The target is a B30.2/SPRY domain-containing protein from Acanthomorphata.

Target sequence: MEISVQDQQVPSCPVSNTPPAPDDSLRDEPQTRADFIKYDCPLTLDPNTAYREMVLSEGNRKVELTDLVQEYPEHPDRFSHLYQVLCKEGLSGRCYWEVEFEGSVEIAVAYKDLGRSDYYAECAFGCNDKSWSLDINGNSKCFRHKDEETAVPEPRSSRVGVYLDHEAGSLTYYCVCDTTPTLQLLHREETTFTKPLYPGLWVIGSAQLCDLE

Starting minibinder: MSPAFLSILAELERIVRKALIRPGDAFENDVEFPDGRTRLVRVVVDDDGDDDNPYATVYIYIEGEDEPIPIVFPKDMLPTELLRRVAAAVRAR

Predicted complex (target, then binder):
């Protein structure tokens, strides 16, 4: 399985380098978390999309499912019947973010026109052609797209890194371990993305968009 | 919510989700009960396809129980509300 790409390193002395132009999708792929952090993408959760019982906190970077209906205004972008929220940012570049979670989580990307109040399958992350999801839920660890599941390795921690190379059509999930510079590969997806991708979270429990240091 | 309840809810959400998408098909998962035992739980949604009938039934089969638990629900019930009813019924056993 191929590992995610690190963007091309620009040498400080280009006249001493004769690199062939790397023109395939396997450019310098990151091996360590430090490599990925160069693509840090600041993200915030969009309260206009949050399911009514989800609490957003930490400057809209943490989401928690509760049993209390929140006082969100009516909004056409709100997921009405799924424990889901989207980020405000639509991504079309090379982006890396990390999610720390407790309980069960789906860590997803979706096109903006993903359903909100439609039939369940049109709205659920990974159950349609408009979304892609890593599902970490009890005994089920899989990647889902178009309602097709691919088993993934057991995550070694509760922190997941996501690397998107939108132009290359590459979406890669890693598990982040504090004691190693190398990330655990969970899944690599190669496809064609035609629209900006909005990161999203489904939770039964809590999840937080991490500050990268 | 307690970690045990969150676990039950999550383990049931997947099979309830699938049963709502594909009525008539059975979906199952291991569920850790409050007494610490893990038991297989199987759900089937019986939606008779009659647009004049506003109700469907979810049948919940729990390993070691002789009879399923039926829950009659309106077809327009939010899936999140159905899940809560299913979770409450399972937790009570």
């Amino acid at each position: 399985m191929e590992i995610s790409v690190q963007d091309q390193q620009v040498p400080s002395c280009p006249v001493s380098n004769t690199p062939p132009a790397p023109d395939d999708s396997l450019r310098d792929e990151p091996q360590t978390r430090a490599d990925f952090i160069k693509y840090d993408c600041p993200l915030t959760l969009d309260p206009n999309t949050a399911y009514r019982e989800m609490v957003l906190s930490e400057g809209n970077r943490k989401v928690e499912l509760t049993d209390l209906v929140q006082e969100y205004p009516e909004h056409p972008d709100r997921f009405s019947h799924l424990y889901q929220v989207l980020c405000k940012e639509g991504l079309s570049g090379r982006c890396y973010w990390e999610v720390e979670f407790e309980g069960s989580v789906e860590i997803a990307v979706a096109y903006k026109d993903l359903g909100r109040s439609d039939y369940y399958a049109e709205c659920a992350f990974g159950c349609n052609d408009k979304s892609w999801s890593l599902d970490i839920n009890g005994n089920s660890k899989c990647f889902r797209h178009k309602d097709e599941e691919t088993a993934v390795p057991e995550p070694r921690s509760s922190r997941v890194g996501v690397y998107l190379d939108h132009e290359a059509g590459s979406l890669t999930y890693y598990c982040v371990c504090d004691t190693t510079p190398t990330l655990q590969l969970l899944h690599r997806e190669e496809t064609t993305f035609t629209k900006p991708l909005y990161p999203g979270l489904w939770v039964i429990g809590s999840a937080q968009l991490c500050d990268l240091e | 919510m307690s970690p045990a309840f969150l676990s039950i809810l999550a383990e049931l959400e997947r099979i309830v989700r699938k049963a709502l998408i594909r009525p008539g098909d059975a979906f199952e998962n291991d569920v850790e009960f409050p007494d610490g035992r893990t038991r297989l739980v199987r759900v089937v949604v019986d939606d008779d396809g009659d647009d004049d009938n506003p109700y469907a039934t979810v049948y919940i089969y729990i390993e070691g129980e002789d009879e399923p638990i039926p829950i009659v629900f309106p077809k327009d019930m939010l899936p999140t509300e159905l899940l809560r009813r299913v979770a409450a019924a399972v937790r009570a056993r």

All structures and outcomes here are computed rather than measured, with each effect judged by comparing the scores of predicted interfaces.

The first variant combines L6F and R84N, and the modelled interface deteriorates. On the binder's first helix, Phe6 lies against target Ile204 just as leucine did. On its second helix, Arg84 had a salt bridge to target Glu53, whereas the short, neutral asparagine only grazes target Tyr83. The lost charge pair is a plausible cost, though either edit could be responsible.

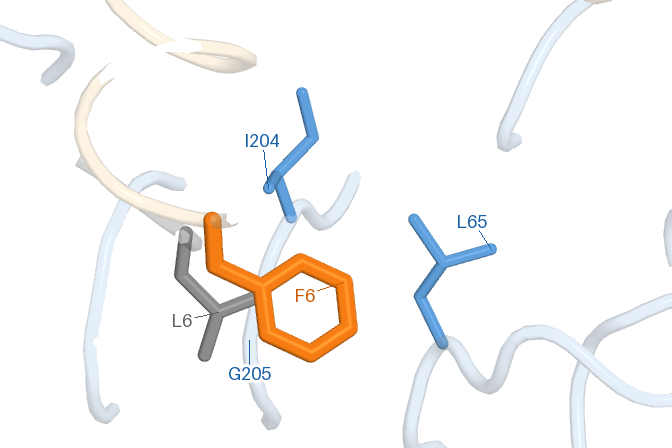
L6F beside target Leu65, Ile204 and Gly205, with the old side chain gray, the new one orange and the target's residues blue. In every panel, a dashed line is a polar contact in that particular model; only those that persist from model to model count as bonds in the text.

A56G with R84P also comes out behind the parent, still the starting design. Binder position 56, in a strand, has no lasting contact with the target either way. Proline gives up the bridge to target Glu53 and may strain the helix, and a new contact between binder Thr80 and target Leu82 evidently does not compensate.

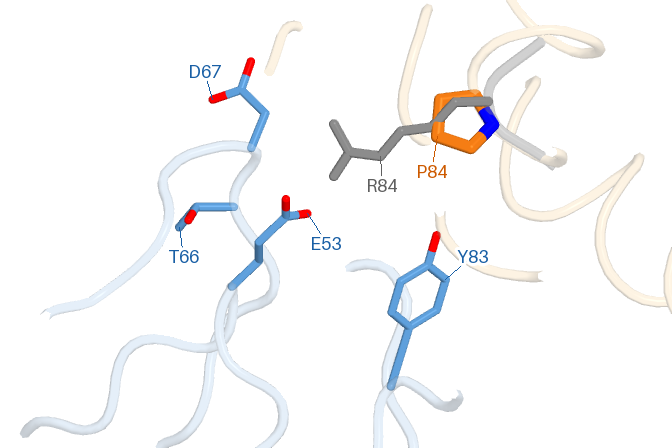
R84P with target Glu53, Thr66, Asp67 and Tyr83.

Pairing A10R with E13M is far inferior by the score. In the parent, Ala10 sits against target Ile204 and its backbone hydrogen-bonds to target Asn137, while binder Glu13 hydrogen-bonds to target Tyr120. The variant cannot be placed reliably, so crowding by the much larger arginine is only a guess.

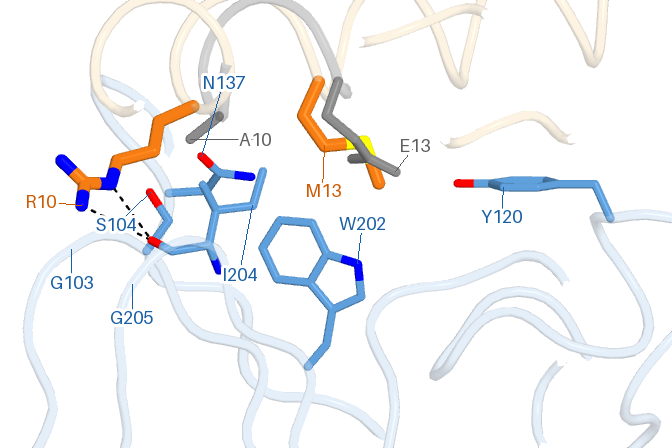
A10R and E13M among target Tyr120, Asn137, Trp202 and Ile204.

With E13L alone, the modelled interface deteriorates sharply. Leucine still touches target Trp202 but loses target Ile204 and cannot make the hydrogen bond to target Tyr120. Next door, binder Arg14 loses its salt bridge to target Glu106. Despite its aromatic surroundings, binder position 13 seems to need a polar group.

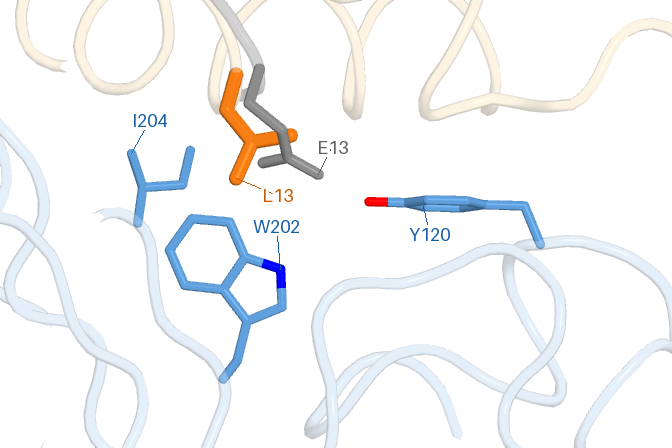
E13L with target Tyr120, Trp202 and Ile204.

A10I plus R17M falls far behind in the prediction. The parent's Arg17 pairs with target Glu106 and rests on target Tyr120. Methionine cannot supply that charge, and a branched isoleucine may be too bulky where binder Ala10 sat. No dependable arrangement emerges to test either idea.

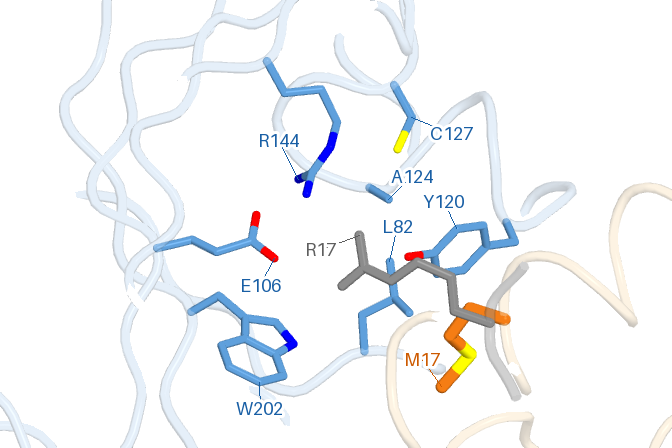
R17M near target Leu82, Glu106, Tyr120 and Arg144.

The next variant combines R14K and R17H, and the modelled interface improves. Both binder arginines bridged to target Glu106, but both also lay near the positive target Arg144. Binder Lys14 keeps that bridge and that neighbor, drops contacts with target Asp135 and Trp202, and hydrogen-bonds to target Tyr120. Binder His17 settles against target Leu82 and Tyr120. Less crowding of positive charge may help, though neither edit is tested alone. Both go into the new parent.

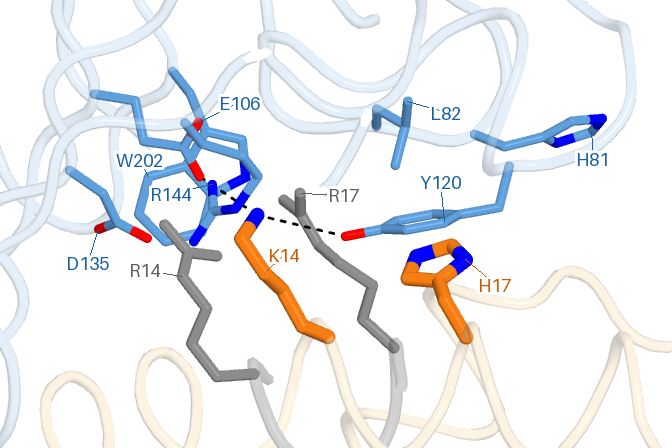
R14K and R17H with target Leu82, Glu106, Tyr120, Asp135 and Arg144.

L9R comes out far behind this parent. Binder Leu9 makes a hydrophobic contact with target Ile204, and with arginine there the binder finds no convincing placement. A long, charged side chain probably suits this nonpolar patch poorly.

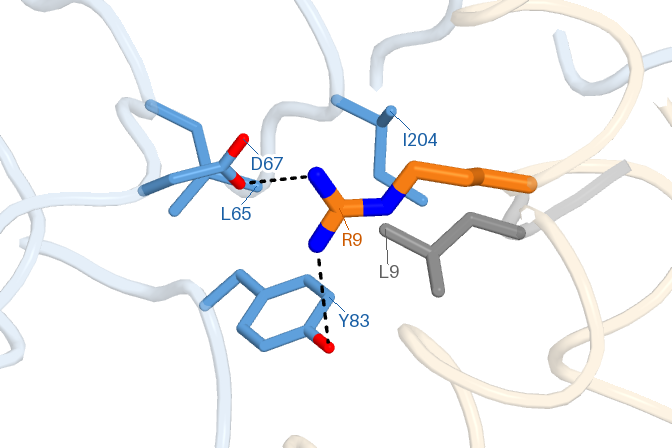
L9R beside target Leu65, Asp67, Tyr83 and Ile204.

L9R together with K14R is likewise far inferior by the score. The edits replace the binder leucine on target Ile204 and the lysine paired with target Glu106, and the resulting complex is too uncertain to read. Since L9R does comparable damage alone, this says little about arginine at binder position 14.

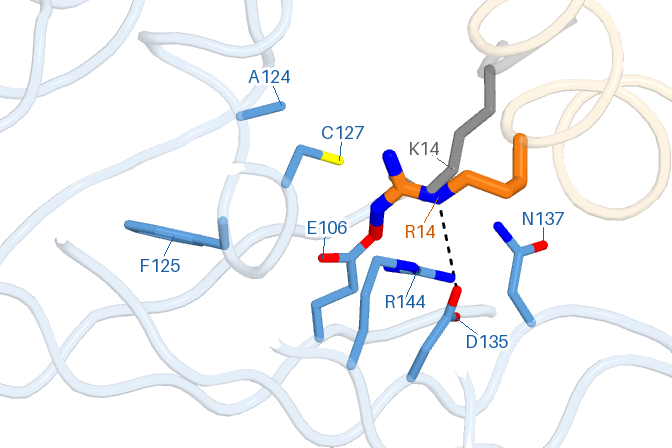
K14R near target Glu106, Asp135, Asn137 and Arg144.

When L6F is paired with I21V, the modelled interface deteriorates greatly. Binder Phe6 again keeps the contact with target Ile204. Further along the helix, Ile21 leaned on target Tyr120, but the shorter valine only skims that ring and target Tyr119. Lost reach could explain the result, though phenylalanine may contribute, and binder Met1 and Arg84 also lose contacts with target Thr66.

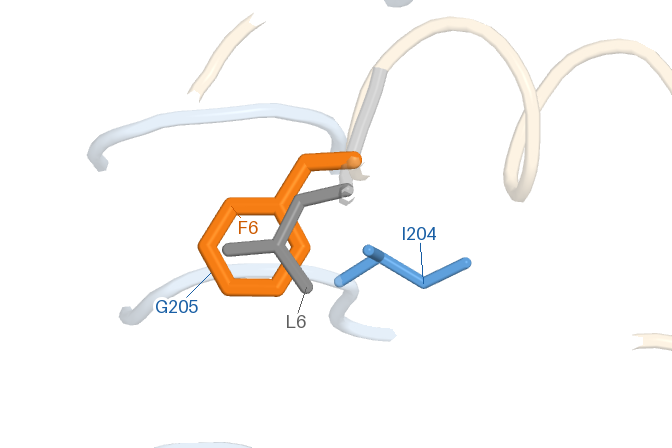
L6F next to target Ile204 and Gly205.

I21E comes out ahead in the prediction. Where isoleucine touched only target Tyr120, glutamate lies along both Tyr119 and Tyr120 and hydrogen-bonds to the latter's backbone. Its methylene groups and polar tip appear to suit a loop offering both rings and exposed backbone. Other contacts shift too: binder Lys14 trades target Glu106 for Asp147, and binder Glu13 gains a hydrogen bond to target Trp202. The edit is carried forward.

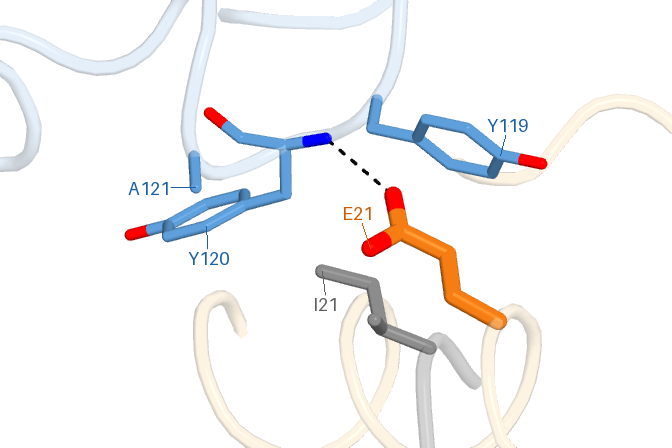
I21E with target Tyr119, Tyr120 and Ala121.

Combining L9Q and H17V gives a far inferior score. The parent's Leu9 now contacts target Tyr83 as well as Ile204, and its His17 nestles among target His81, Leu82 and Tyr120, with a hydrogen bond to the His81 backbone. Glutamine makes the first site polar, while valine shortens the second side chain and cannot form that bond. Either could matter, but the variant has no trustworthy docked position.

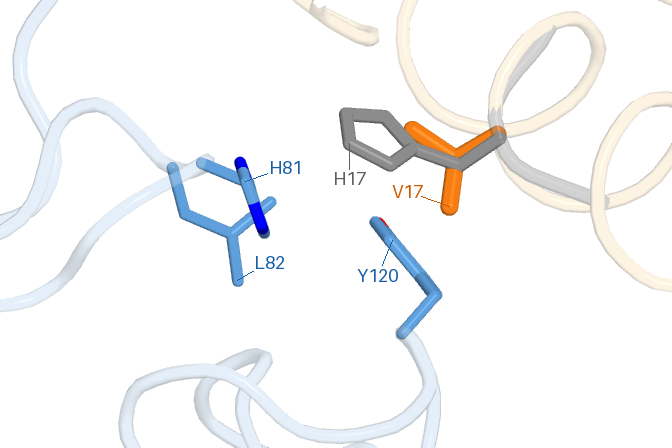
H17V, with the variant laid onto the parent's pose, beside target His81, Leu82 and Tyr120.

M1R with T80W lands far behind the parent. Binder Met1, in the terminal loop, touches target Thr66 and Asp67. Binder Thr80 fits among target Tyr51, His81 and Tyr83 and hydrogen-bonds to Tyr51. Tryptophan might overfill that niche, although the placement is uncertain and the edits cannot be separated.

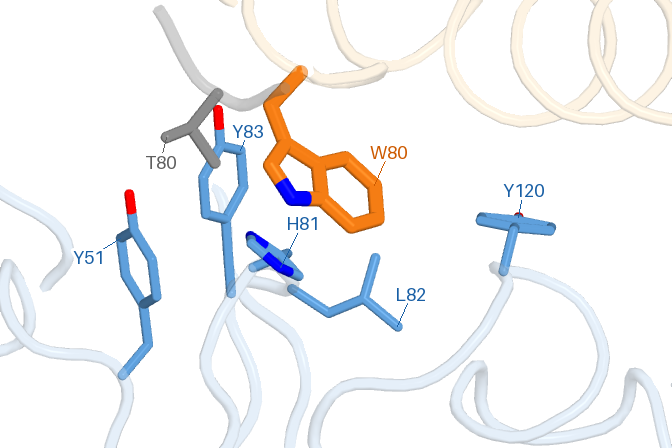
T80W among target Tyr51, His81, Leu82, Tyr83 and Tyr120.

Under H17I and E21M, the modelled interface deteriorates severely. In the parent, these two side chains hydrogen-bond to the target backbone at His81 and Tyr120, respectively. Their hydrophobic replacements cannot, which suggests that packing alone is insufficient here, though there is no reliable complex to confirm it.

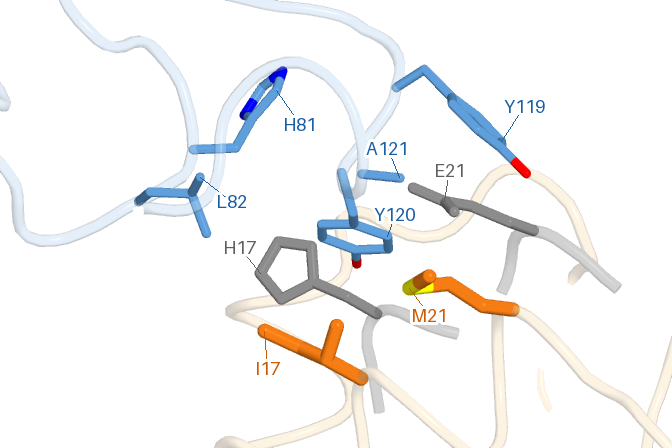
H17I and E21M with target His81, Leu82, Tyr119 and Tyr120.

E13H with K14R is superior by the score. Binder Glu13 touched target Tyr83 and hydrogen-bonded to target Trp202; histidine stays against the tryptophan and hydrogen-bonds to target Glu106 instead. Binder Arg14 keeps lysine's bridge to target Asp147 and adds a hydrogen bond to target Tyr120, despite remaining near target Arg144. Binder Ala10 regains its backbone bond to target Asn137, while binder His17 lets go of target His81. Replacing an acid with a hydrogen-bond donor near target Glu106 looks helpful, but the credit belongs to the pair, and both edits enter the parent.

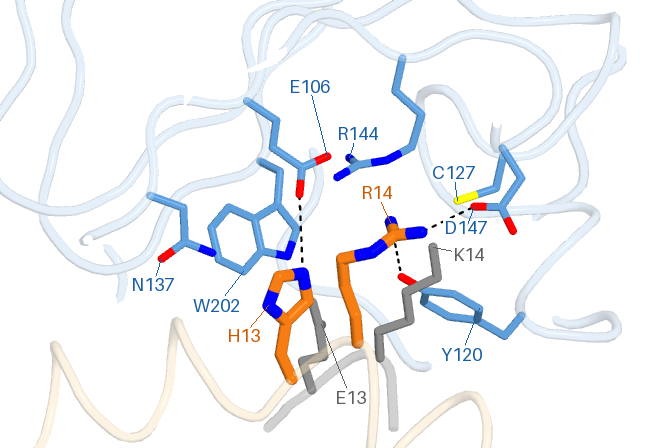
E13H and K14R with target Glu106, Tyr120, Arg144, Asp147 and Trp202.

H13L comes out far behind in the prediction. Leucine touches target Tyr83, Tyr120 and Trp202 but forfeits the hydrogen bond to target Glu106, and binder Arg14 loses its bond to target Tyr120. As with E13L, nonpolar contact seems a poor substitute for hydrogen bonding at this position.

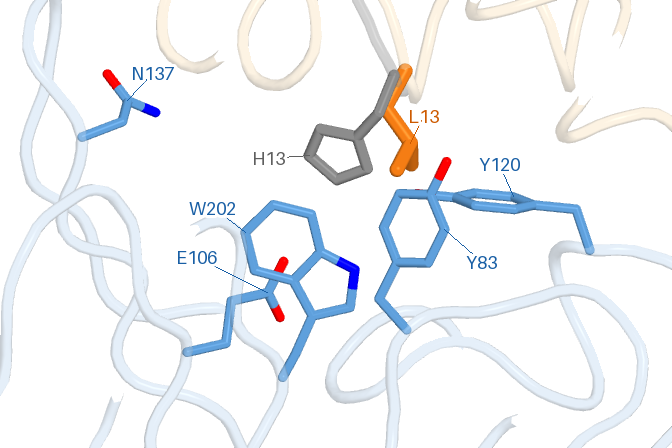
H13L among target Tyr83, Glu106, Tyr120 and Trp202.

With H13R and R14E, the modelled interface deteriorates markedly. Binder Arg13 forms salt bridges to target Glu106 and Asp135 but approaches target Arg144. Binder Glu14 puts a negative charge by target Asp147, where arginine had a bridge, and binder Lys18 loses its own bridge to that aspartate. These repulsions and losses probably outweigh the new pairs.

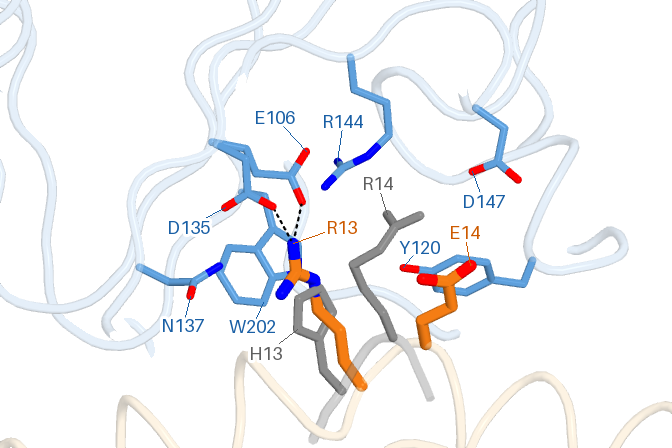
H13R and R14E near target Glu106, Asp135, Arg144 and Asp147.

The best design overall carries E13H, R17H and I21E, with binder position 14 back at its original arginine. It comes out far ahead of the start in the prediction, and its interface is modelled with confidence.

Final sequence: MSPAFLSILAELHRIVHKALERPGDAFENDVEFPDGRTRLVRVVVDDDGDDDNPYATVYIYIEGEDEPIPIVFPKDMLPTELLRRVAAAVRAR

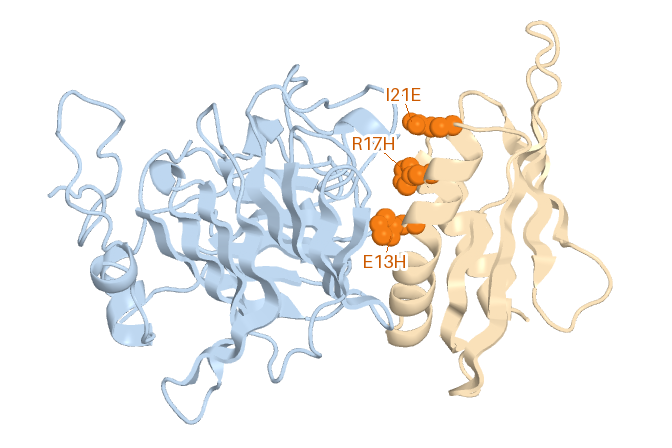
The whole final complex, with the target pale blue, the binder pale orange and the side chains that differ from the start as orange spheres.

Against this target, the predictions favor a first helix that begins nonpolar and turns polar. Binder Leu6, Leu9 and a small Ala10 cover target Ile204. Binder position 13 needs a hydrogen-bonding side chain, with histidine between target Glu106 and Trp202 in the best design. Positive residues at binder positions 14 and 18 meet target Asp147, while binder His17 and Glu21 flank target Tyr120, the glutamate reaching its backbone. On the second helix, the favored design keeps Thr80 by target Tyr51, Leu83 on target Tyr83 and Arg84 paired with target Glu53, though none is tested alone.

The clearest things to avoid in the binder are arginine at position 9 and leucine at 13. Paired edits also argue, less firmly, against extra bulk at 6, 10 or 80, an acid at 14, aliphatic side chains at 17, and giving up the charge at 84.